# Substitutions in a minibinder against a DUF4303 protein

The target was a bacterial DUF4303 domain-containing protein.

Target sequence: MKMDGLRMEFADFEQKLKENLAELVGQVLQAEAHVTYIGFVTTDDFYGAFVTYNQVGEENIWEHFEWKKGLSPDFLYQPLVDVVEKNEKINFMEPSKEKWQFAETLIEVFREQLQQLPDAIFTRPGYDRNELIFFMTVSDGDYMDEMMIESVERFNSKKAISRCLGTGWKNFKTREQLPSCLFFCLF

Starting minibinder sequence: SSEEKLQEILDKTLELYQGSDPKSEEDLQKVMDFFEKEAKPLLEEHPELLDSLKEKIKELRKKMRKKGGSPEFAYFIFFLYRFIQKFRRR

Backbone model:
């Protein structure tokens, strides 16, 4: 495998995901009877992440910031903060090619570990993985829409996307925003 | 100054959090209701303070990390970031 320097800096974080992600997802699926969406939400500067998931009645993925339920495990905080601190020459306060590359790498690390989750995590509580959507985004700031779209498409089967979101899901979110979704950070 | 007012609101919010049950969703909601009630009009009048708020939250995260951190405190911090997201989407 060809490795770039940024991807290698995620190695410790990736190991923490490998060790803990299955239990975390299992906790979510046991805590709520009808979860459809499980989100990994980070900050604009990627300084830790938390998990949010929907309850019945919270059915719009773009309104995830209104959802009541979430978890904040240590393994999504400290190991990710360590990666960010190794990359402090990236200016995380502004959109840039380097900031987006960091976001894409974070998405890829999650994609790899989500794909390795054993089926028993889903089937034991009675879920079909094709009826669940994983996503990743930022709670505020640059690339919020882009991370949502890319993570949904990369984390989930086409069947799950079709069943849970439908073909028009990317269009629902933008009617209140003045700039294009590519330049979301305007005030 | 409005910057000093923002810091005072955040300090009081943290004080309320520290006096609350960190595992109680009701207590956390009361803390966040206080923060939103106090911060919203200030930030509407001085929207440039949103970046200052983000920096203050970042400093608070670093301070808590130095003290060992907790998942409950991390969740409180992310509720503060959710407020910023909602405010920008208005």
């Amino acid at each position: 495998m060809k490795m770039d320097g940024l991807r290698m800096e995620f190695a410790d974080f990736e190991q923490k995901l490998k060790e803990n992600l299955a239990e975390l997802v299992g906790q979510v699926l046991q805590a709520e009877a009808h979860v459809t969406y499980i989100g990994f939400v980070t900050t604009d500067d990627f300084y830790g992440a938390f998990v949010t998931y929907n309850q019945v009645g919270e059915e719009n993925i773009w309104e995830h910031f209104e959802w009541k339920k979430g978890l904040s495990p240590d393994f999504l905080y400290q190991p990710l903060v360590d990666v960010v601190e190794k990359n402090e020459k990236i200016n995380f306060m502004e959109p840039s090619k380097e900031k987006w590359q960091f976001a894409e790498t974070l998405i890829e690390v999650f994609r790899e570990q989500l794909q390795q989750l054993p089926d028993a995590i889903f089937t034991r509580p009675g879920y079909d993985r094709n009826e669940l959507i994983f996503f990743m985004t930022v709670s505020d700031g640059d690339y919020m829409d882009e991370m949502m779209i890319e993570s949904v498409e990369r984390f989930n089967s086409k069947k799950a996307i079709s069943r849970c979101l439908g073909t028009g899901w990317k269009n629902f979110k933008t009617r209140e925003q003045l700039p294009s979704c590519l330049f979301f950070c305007l005030f | 100054s409005s910057e000093e007012k923002l810091q005072e609101i955040l300090d009081k919010t943290l004080e309320l959090y520290q006096g609350s049950d960190p595992k109680s969703e009701e207590d956390l909601q009361k803390v966040m209701d206080f923060f939103e009630k106090e911060a919203k009009p200030l930030l509407e009048e001085h929207p440039e303070l949103l970046d200052s708020l983000k920096e203050k939250i970042k400093e608070l995260r670093k301070k808590m990390r130095k003290k060992g951190g907790s998942p409950e405190f991390a969740y409180f911090i992310f509720f503060l970031y959710r407020f910023i997201q909602k405010f920008r989407r208005r």

Every structure and every change in binding described here was computed, not measured.

## Step 1: Q85->R

Binder Q85, in helix 4, lay against target F65, S139, D140 and M144 and hydrogen-bonded to the S139 backbone. The predicted binding of the Q85->R variant was on par with that of the starting design, which remained the current lead.

Arginine kept the hydrogen bond and most of the packing, which may explain the tie. The pose shifted, bringing binder K62 against target M93 and moving the salt bridge of binder R65 from target E85 to D45.

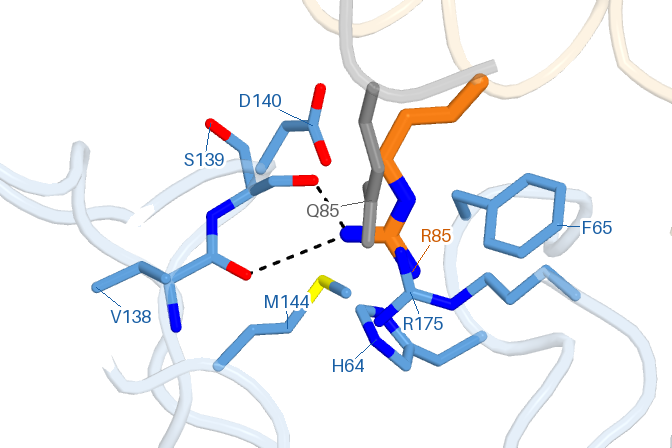
Q85->R near target F65, S139, D140 and M144, with the old side chain in gray, the new one in orange and target residues in blue. Throughout, dashed lines are the polar contacts of just the one model drawn; a bond that most other predictions lack is treated as absent in the text.

## Step 2: K56->R

Binder K56, in helix 3, had no stable contact with the target. Benchmarked against the current lead, the K56->R variant ranked higher for predicted binding, and the substitution was carried forward.

Arginine made no lasting contact either, but nearby binder K58 gained a salt bridge with target D44. The benefit was therefore probably indirect.

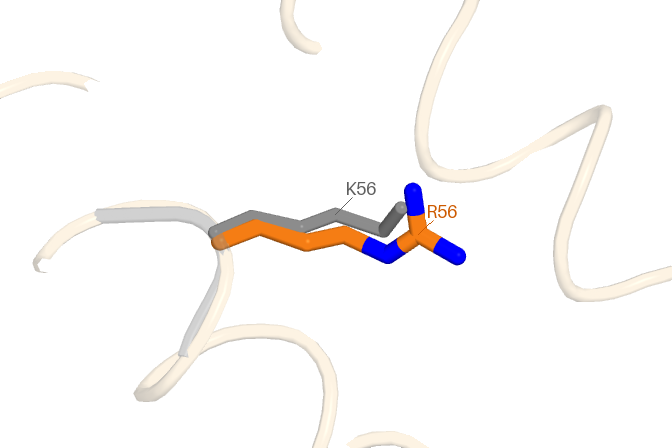
K56->R, with the old binder laid onto the new pose and no target residue close enough to draw.

## Step 3: F78->A

The ring of binder F78, in helix 4, rested on target T42, T43, A49 and F50. For the F78->A variant, the predicted strength of binding shrank, so phenylalanine stayed.

The variant could not be placed reliably on the target. Cutting the ring back to a methyl group probably left too little side chain to cover this patch.

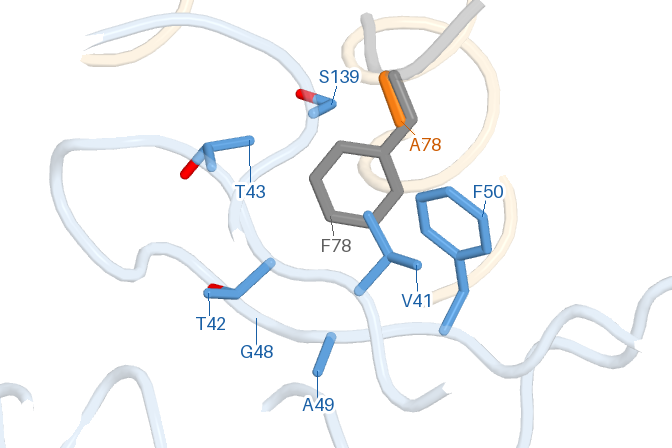
F78->A with target T42, T43, A49 and F50.

## Step 4: R88->Q

Binder R88, near the end of helix 4, formed a salt bridge with target D140. The modelled binding of the R88->Q variant was weaker than that of the current lead, and it was set aside.

No trustworthy pose emerged. Glutamine can form hydrogen bonds but is uncharged, so lost attraction to the aspartate was a plausible cause.

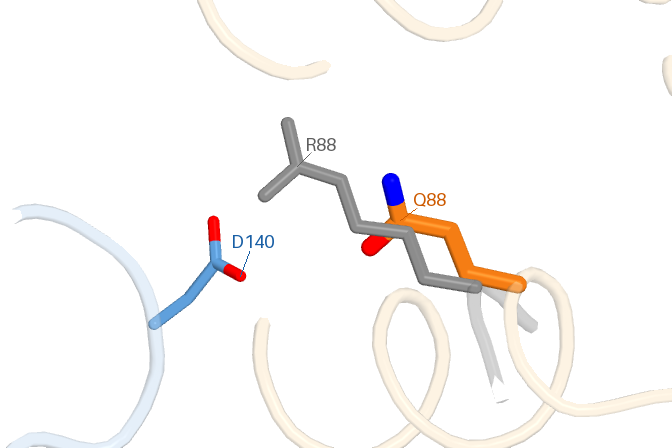
R88->Q with target D140.

## Step 5: R82->E

Binder R82, in helix 4, leaned on target F50 and F65 and hydrogen-bonded to the backbone of H64 and F65. Compared with the current lead, the R82->E variant ranked lower for predicted binding and was dropped.

Its placement was uncertain. Glutamate reverses the charge and cannot donate hydrogen bonds to backbone carbonyls, either of which could have mattered.

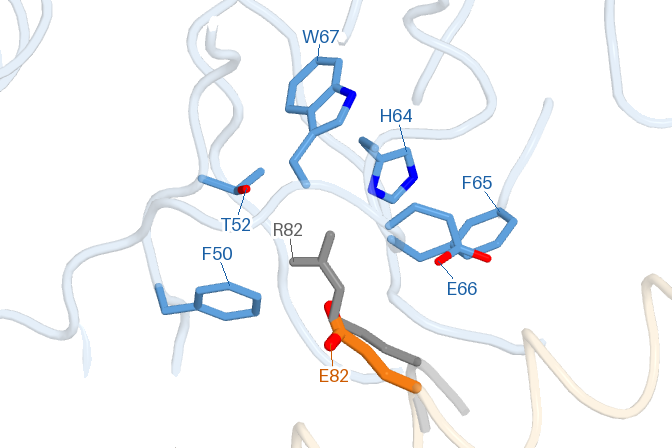
R82->E with target F50, H64, F65 and E66.

## Step 6: F78->V

A small, branched side chain replaced the binder ring that covered target T42, T43, A49 and F50. For the F78->V variant, the computed strength of binding fell, leaving the current lead unchanged.

The pose was too uncertain for contacts to be read. Together with the alanine result, this suggested that a hydrophobic side chain was not enough without the reach or flat face of a ring.

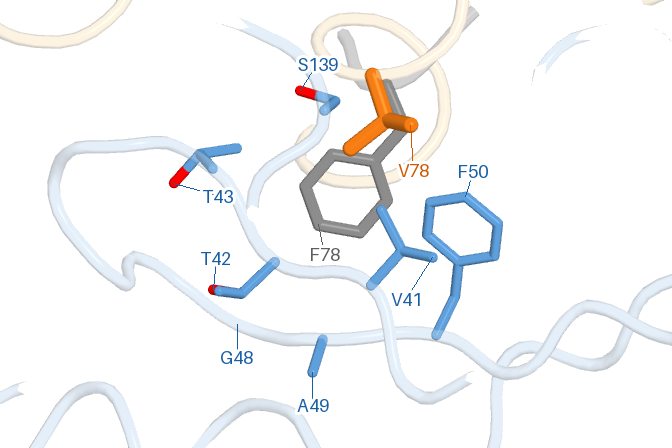
F78->V with target T42, T43, A49 and F50.

## Step 7: R82->M

Methionine, long but uncharged, replaced binder R82, which had touched target F50 and F65 and bonded to the backbone of H64 and F65. The R82->M variant was predicted to bind more weakly than the current lead and was not kept.

Methionine still met target F65 but lost F50 and both hydrogen bonds. As with glutamate, the result pointed to a role for arginine's charged, hydrogen-bonding tip.

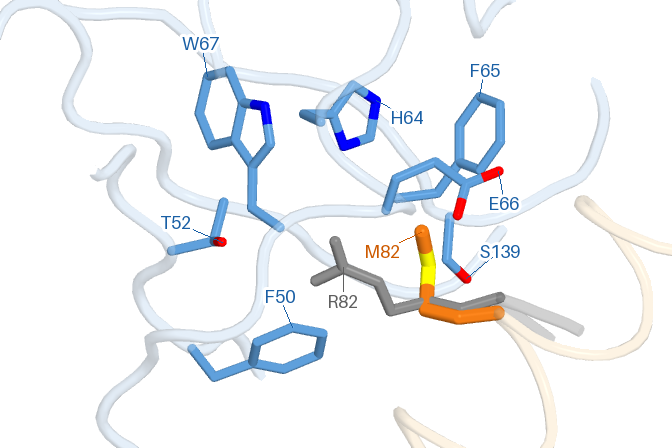
R82->M with target F50, H64, F65 and W67.

## Step 8: G69->A

Binder G69, in the loop before helix 4, only grazed target Y77. Set against the current lead, the G69->A variant ranked lower for modelled binding, so glycine stayed.

Alanine grazed the same tyrosine, and binder K86 gained a salt bridge with target E66. These contacts did not explain the loss, though the loop may have needed glycine's backbone freedom.

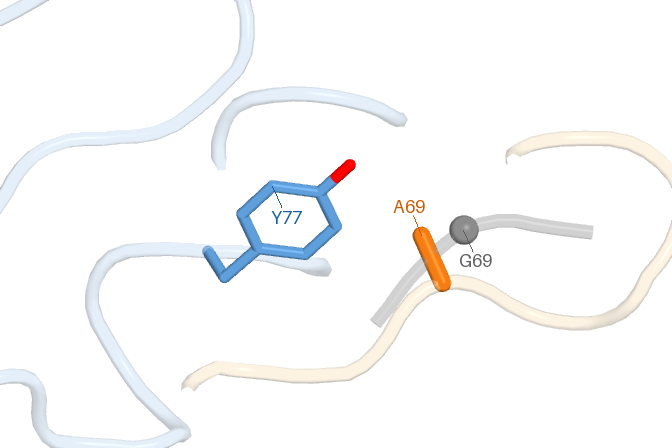
G69->A with target Y77.

## Step 9: R89->F

Binder R89, at the end of helix 4, lay against target F65 and formed a salt bridge with D145. For the R89->F variant, the expected strength of binding declined, and arginine was retained.

No dependable pose was found. A ring could in principle stack on target F65, but it cannot pair with an acid, and that pairing may have counted for more.

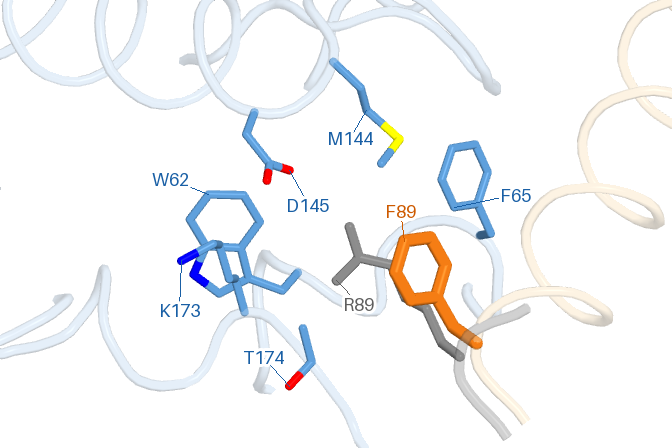
R89->F with target F65, M144, D145 and T174.

## Step 10: K54->I

Binder K54, in helix 3, formed a salt bridge with target D140. The computed binding of the K54->I variant was weaker than that of the current lead, so lysine stayed.

Isoleucine only brushed the aspartate. Trading a charge pair for a shorter, nonpolar side chain beside an acid probably accounted for the decline.

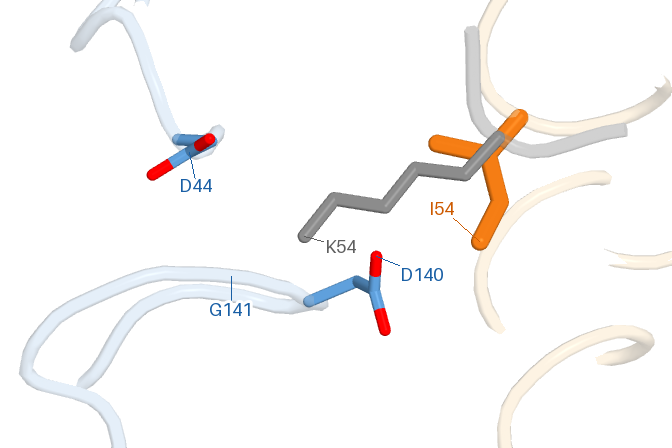
K54->I with target D44, D140 and G141.

## Step 11: R88->F

An aromatic ring replaced binder R88, the other salt-bridge partner of target D140. Benchmarked against the current lead, the R88->F variant ranked lower for predicted binding and was discarded.

Phenylalanine found no stable contact, the pose shifted, and binder K58 lost its salt bridge with target D44. Neither a polar nor an aromatic replacement had matched arginine, which suggested that the positive charge mattered.

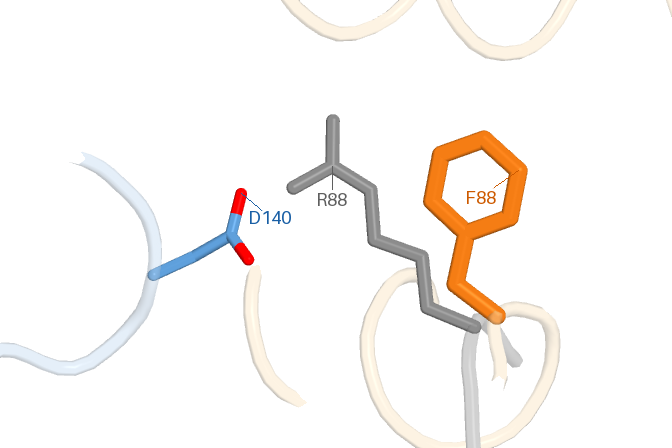
R88->F with target D140.

## Step 12: F78->Y

This substitution added a hydroxyl to the binder ring resting on target T42, T43, A49 and F50. For the F78->Y variant, the predicted strength of binding grew greatly, and it became the current lead.

Tyrosine kept target F50 and exchanged the other contacts for V41 and S139. Elsewhere, binder A74 met target F50, binder Q85 gained a hydrogen bond to target S139, and binder R89 reached target E63. The salt bridge from binder K58 to target D44 was lost.

Tyrosine preserved the ring that alanine and valine lacked, and its polar tip may have suited the nearby serine, helping helix 4 settle. No hydrogen bond from the new hydroxyl was seen, however.

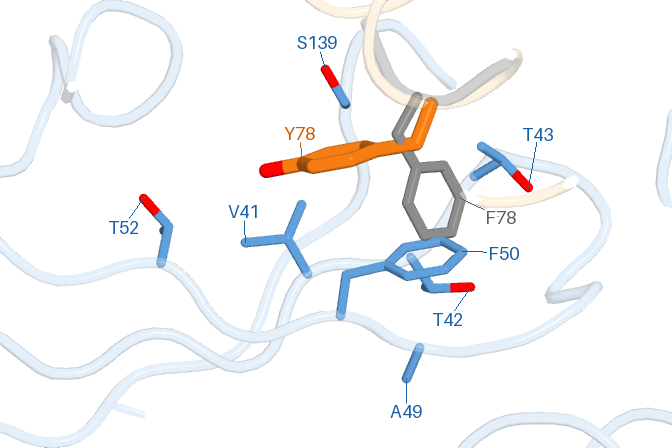
F78->Y with target V41, T43, F50 and S139.

## Step 13: A74->G

Binder A74, early in helix 4, now sat against target F50 and Y77. The modelled binding of the A74->G variant was stronger than that of the current lead, and the substitution was carried forward.

Glycine made only glancing contact with the two rings, while binder P71 gained packing against target D74. Glycine usually costs helix stability, but removing the methyl group may have let this end of the helix fit more comfortably.

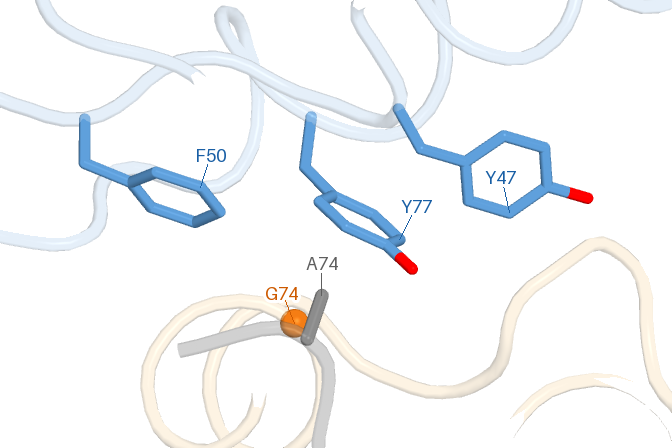
A74->G with target Y47, F50 and Y77.

## Step 14: I77->F

Binder I77, in helix 4, made only marginal contact with target T43. Compared with the current lead, the I77->F variant ranked far lower for predicted binding and was rejected.

The binder adopted a different pose, in which phenylalanine merely skimmed target S72. The larger ring probably could not be accommodated in the previous arrangement.

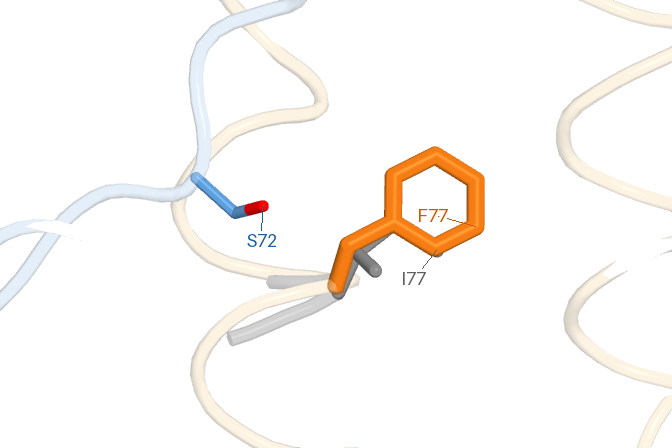
I77->F with target S72, the old binder laid onto the new pose.

## Step 15: R82->W

In the current lead, binder R82 lay against target F65 and hydrogen-bonded to the backbone of F65 and W67. For the R82->W variant, the computed strength of binding dropped sharply, so arginine stayed.

The variant had no reliable placement. Bulky, rigid tryptophan presumably could not reproduce arginine's bonds to the target backbone, a shortcoming shared with glutamate and methionine.

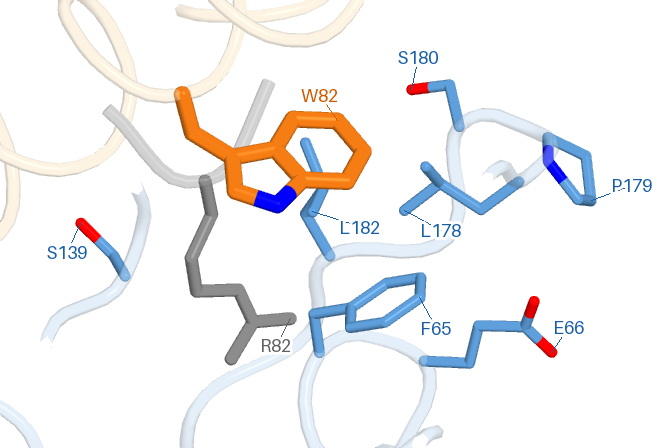
R82->W with target F65, E66, S139 and L178.

## Step 16: E55->Q

Binder E55, in helix 3, scarcely reached target M93. The predicted binding of the E55->Q variant was about level with that of the current lead, which was retained.

Glutamine made the same faint contact, suggesting that the charge here mattered little. Binder K58 regained its salt bridge with target D44 without evident benefit.

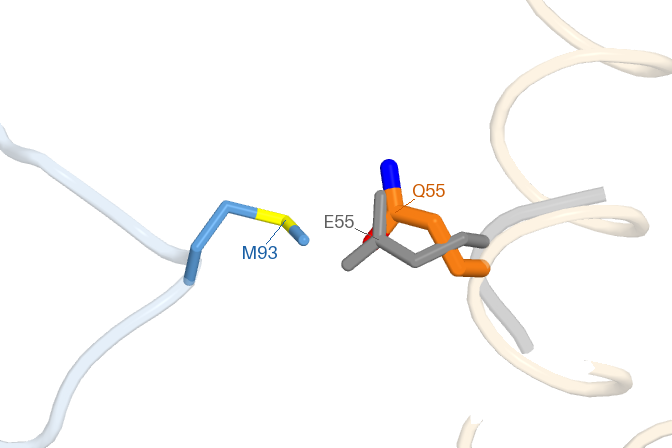
E55->Q with target M93.

## Step 17: R61->G

Binder R61, in helix 3, formed a salt bridge with target D45 and rested on Y47. Set against the current lead, the R61->G variant ranked about equally for predicted binding and was not adopted.

Glycine lost both contacts, and binder Q85 no longer packed against target M144. However, binder K54 and K58 both gained packing against target D44, with K58 also forming a salt bridge, which may have offset the losses.

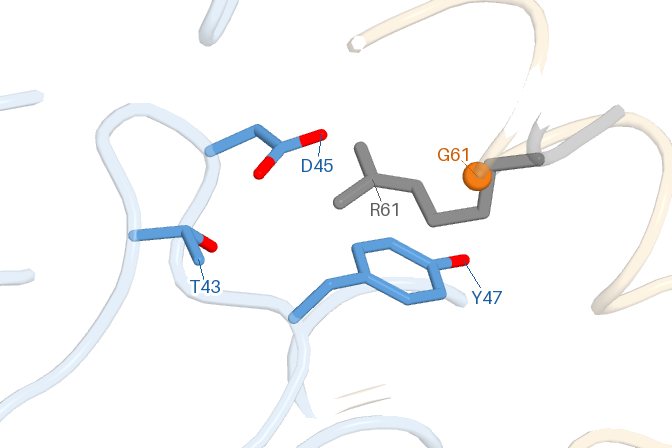
R61->G with target T43, D45 and Y47.

## The final design

The best design carried K56->R, F78->Y and A74->G. Its predicted binding was far stronger than that of the starting design, and its interface was modelled with confidence.

Final sequence: SSEEKLQEILDKTLELYQGSDPKSEEDLQKVMDFFEKEAKPLLEEHPELLDSLKERIKELRKKMRKKGGSPEFGYFIYFLYRFIQKFRRR

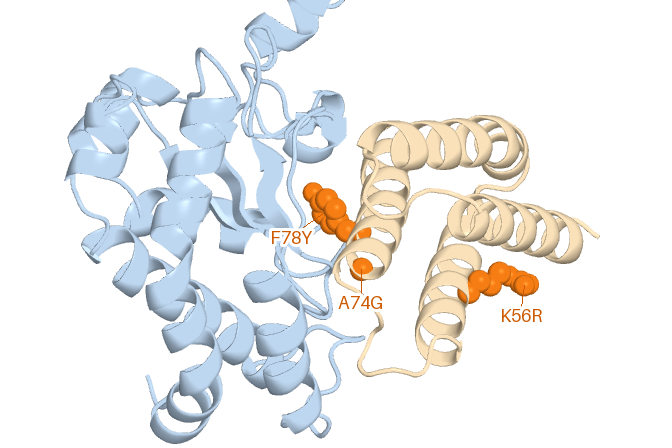
The whole final complex, with the target in pale blue, the binder in pale orange and the side chains that differ from the start as orange spheres.

## What this target wants from a binder

The predictions favored an interface built on binder helix 4, with aromatic side chains over the target's strands. Position 78 did best with tyrosine, against target V41 and F50, and position 74 preferred glycine to alanine. Binder Y75 and Y81 added packing but were never varied. At position 85, glutamine and arginine served about equally beside target S139.

Around this center, the predictions favored long, positively charged binder residues: K54 and R88 for target D140, R82 for the backbone of target F65 and W67, and R89 for target F65 and the acids E63 and E66. Arginine at binder position 56 helped without a steady contact of its own, while positions 55 and 61 tolerated the substitutions tried.

The predictions argued against shrinking binder position 78, removing the positive charge at 54, 82, 88 or 89, and replacing loop G69 with alanine. The largest predicted losses came from placing bulky rings at 77 and 82, so aromatic bulk suited only particular positions on this helix.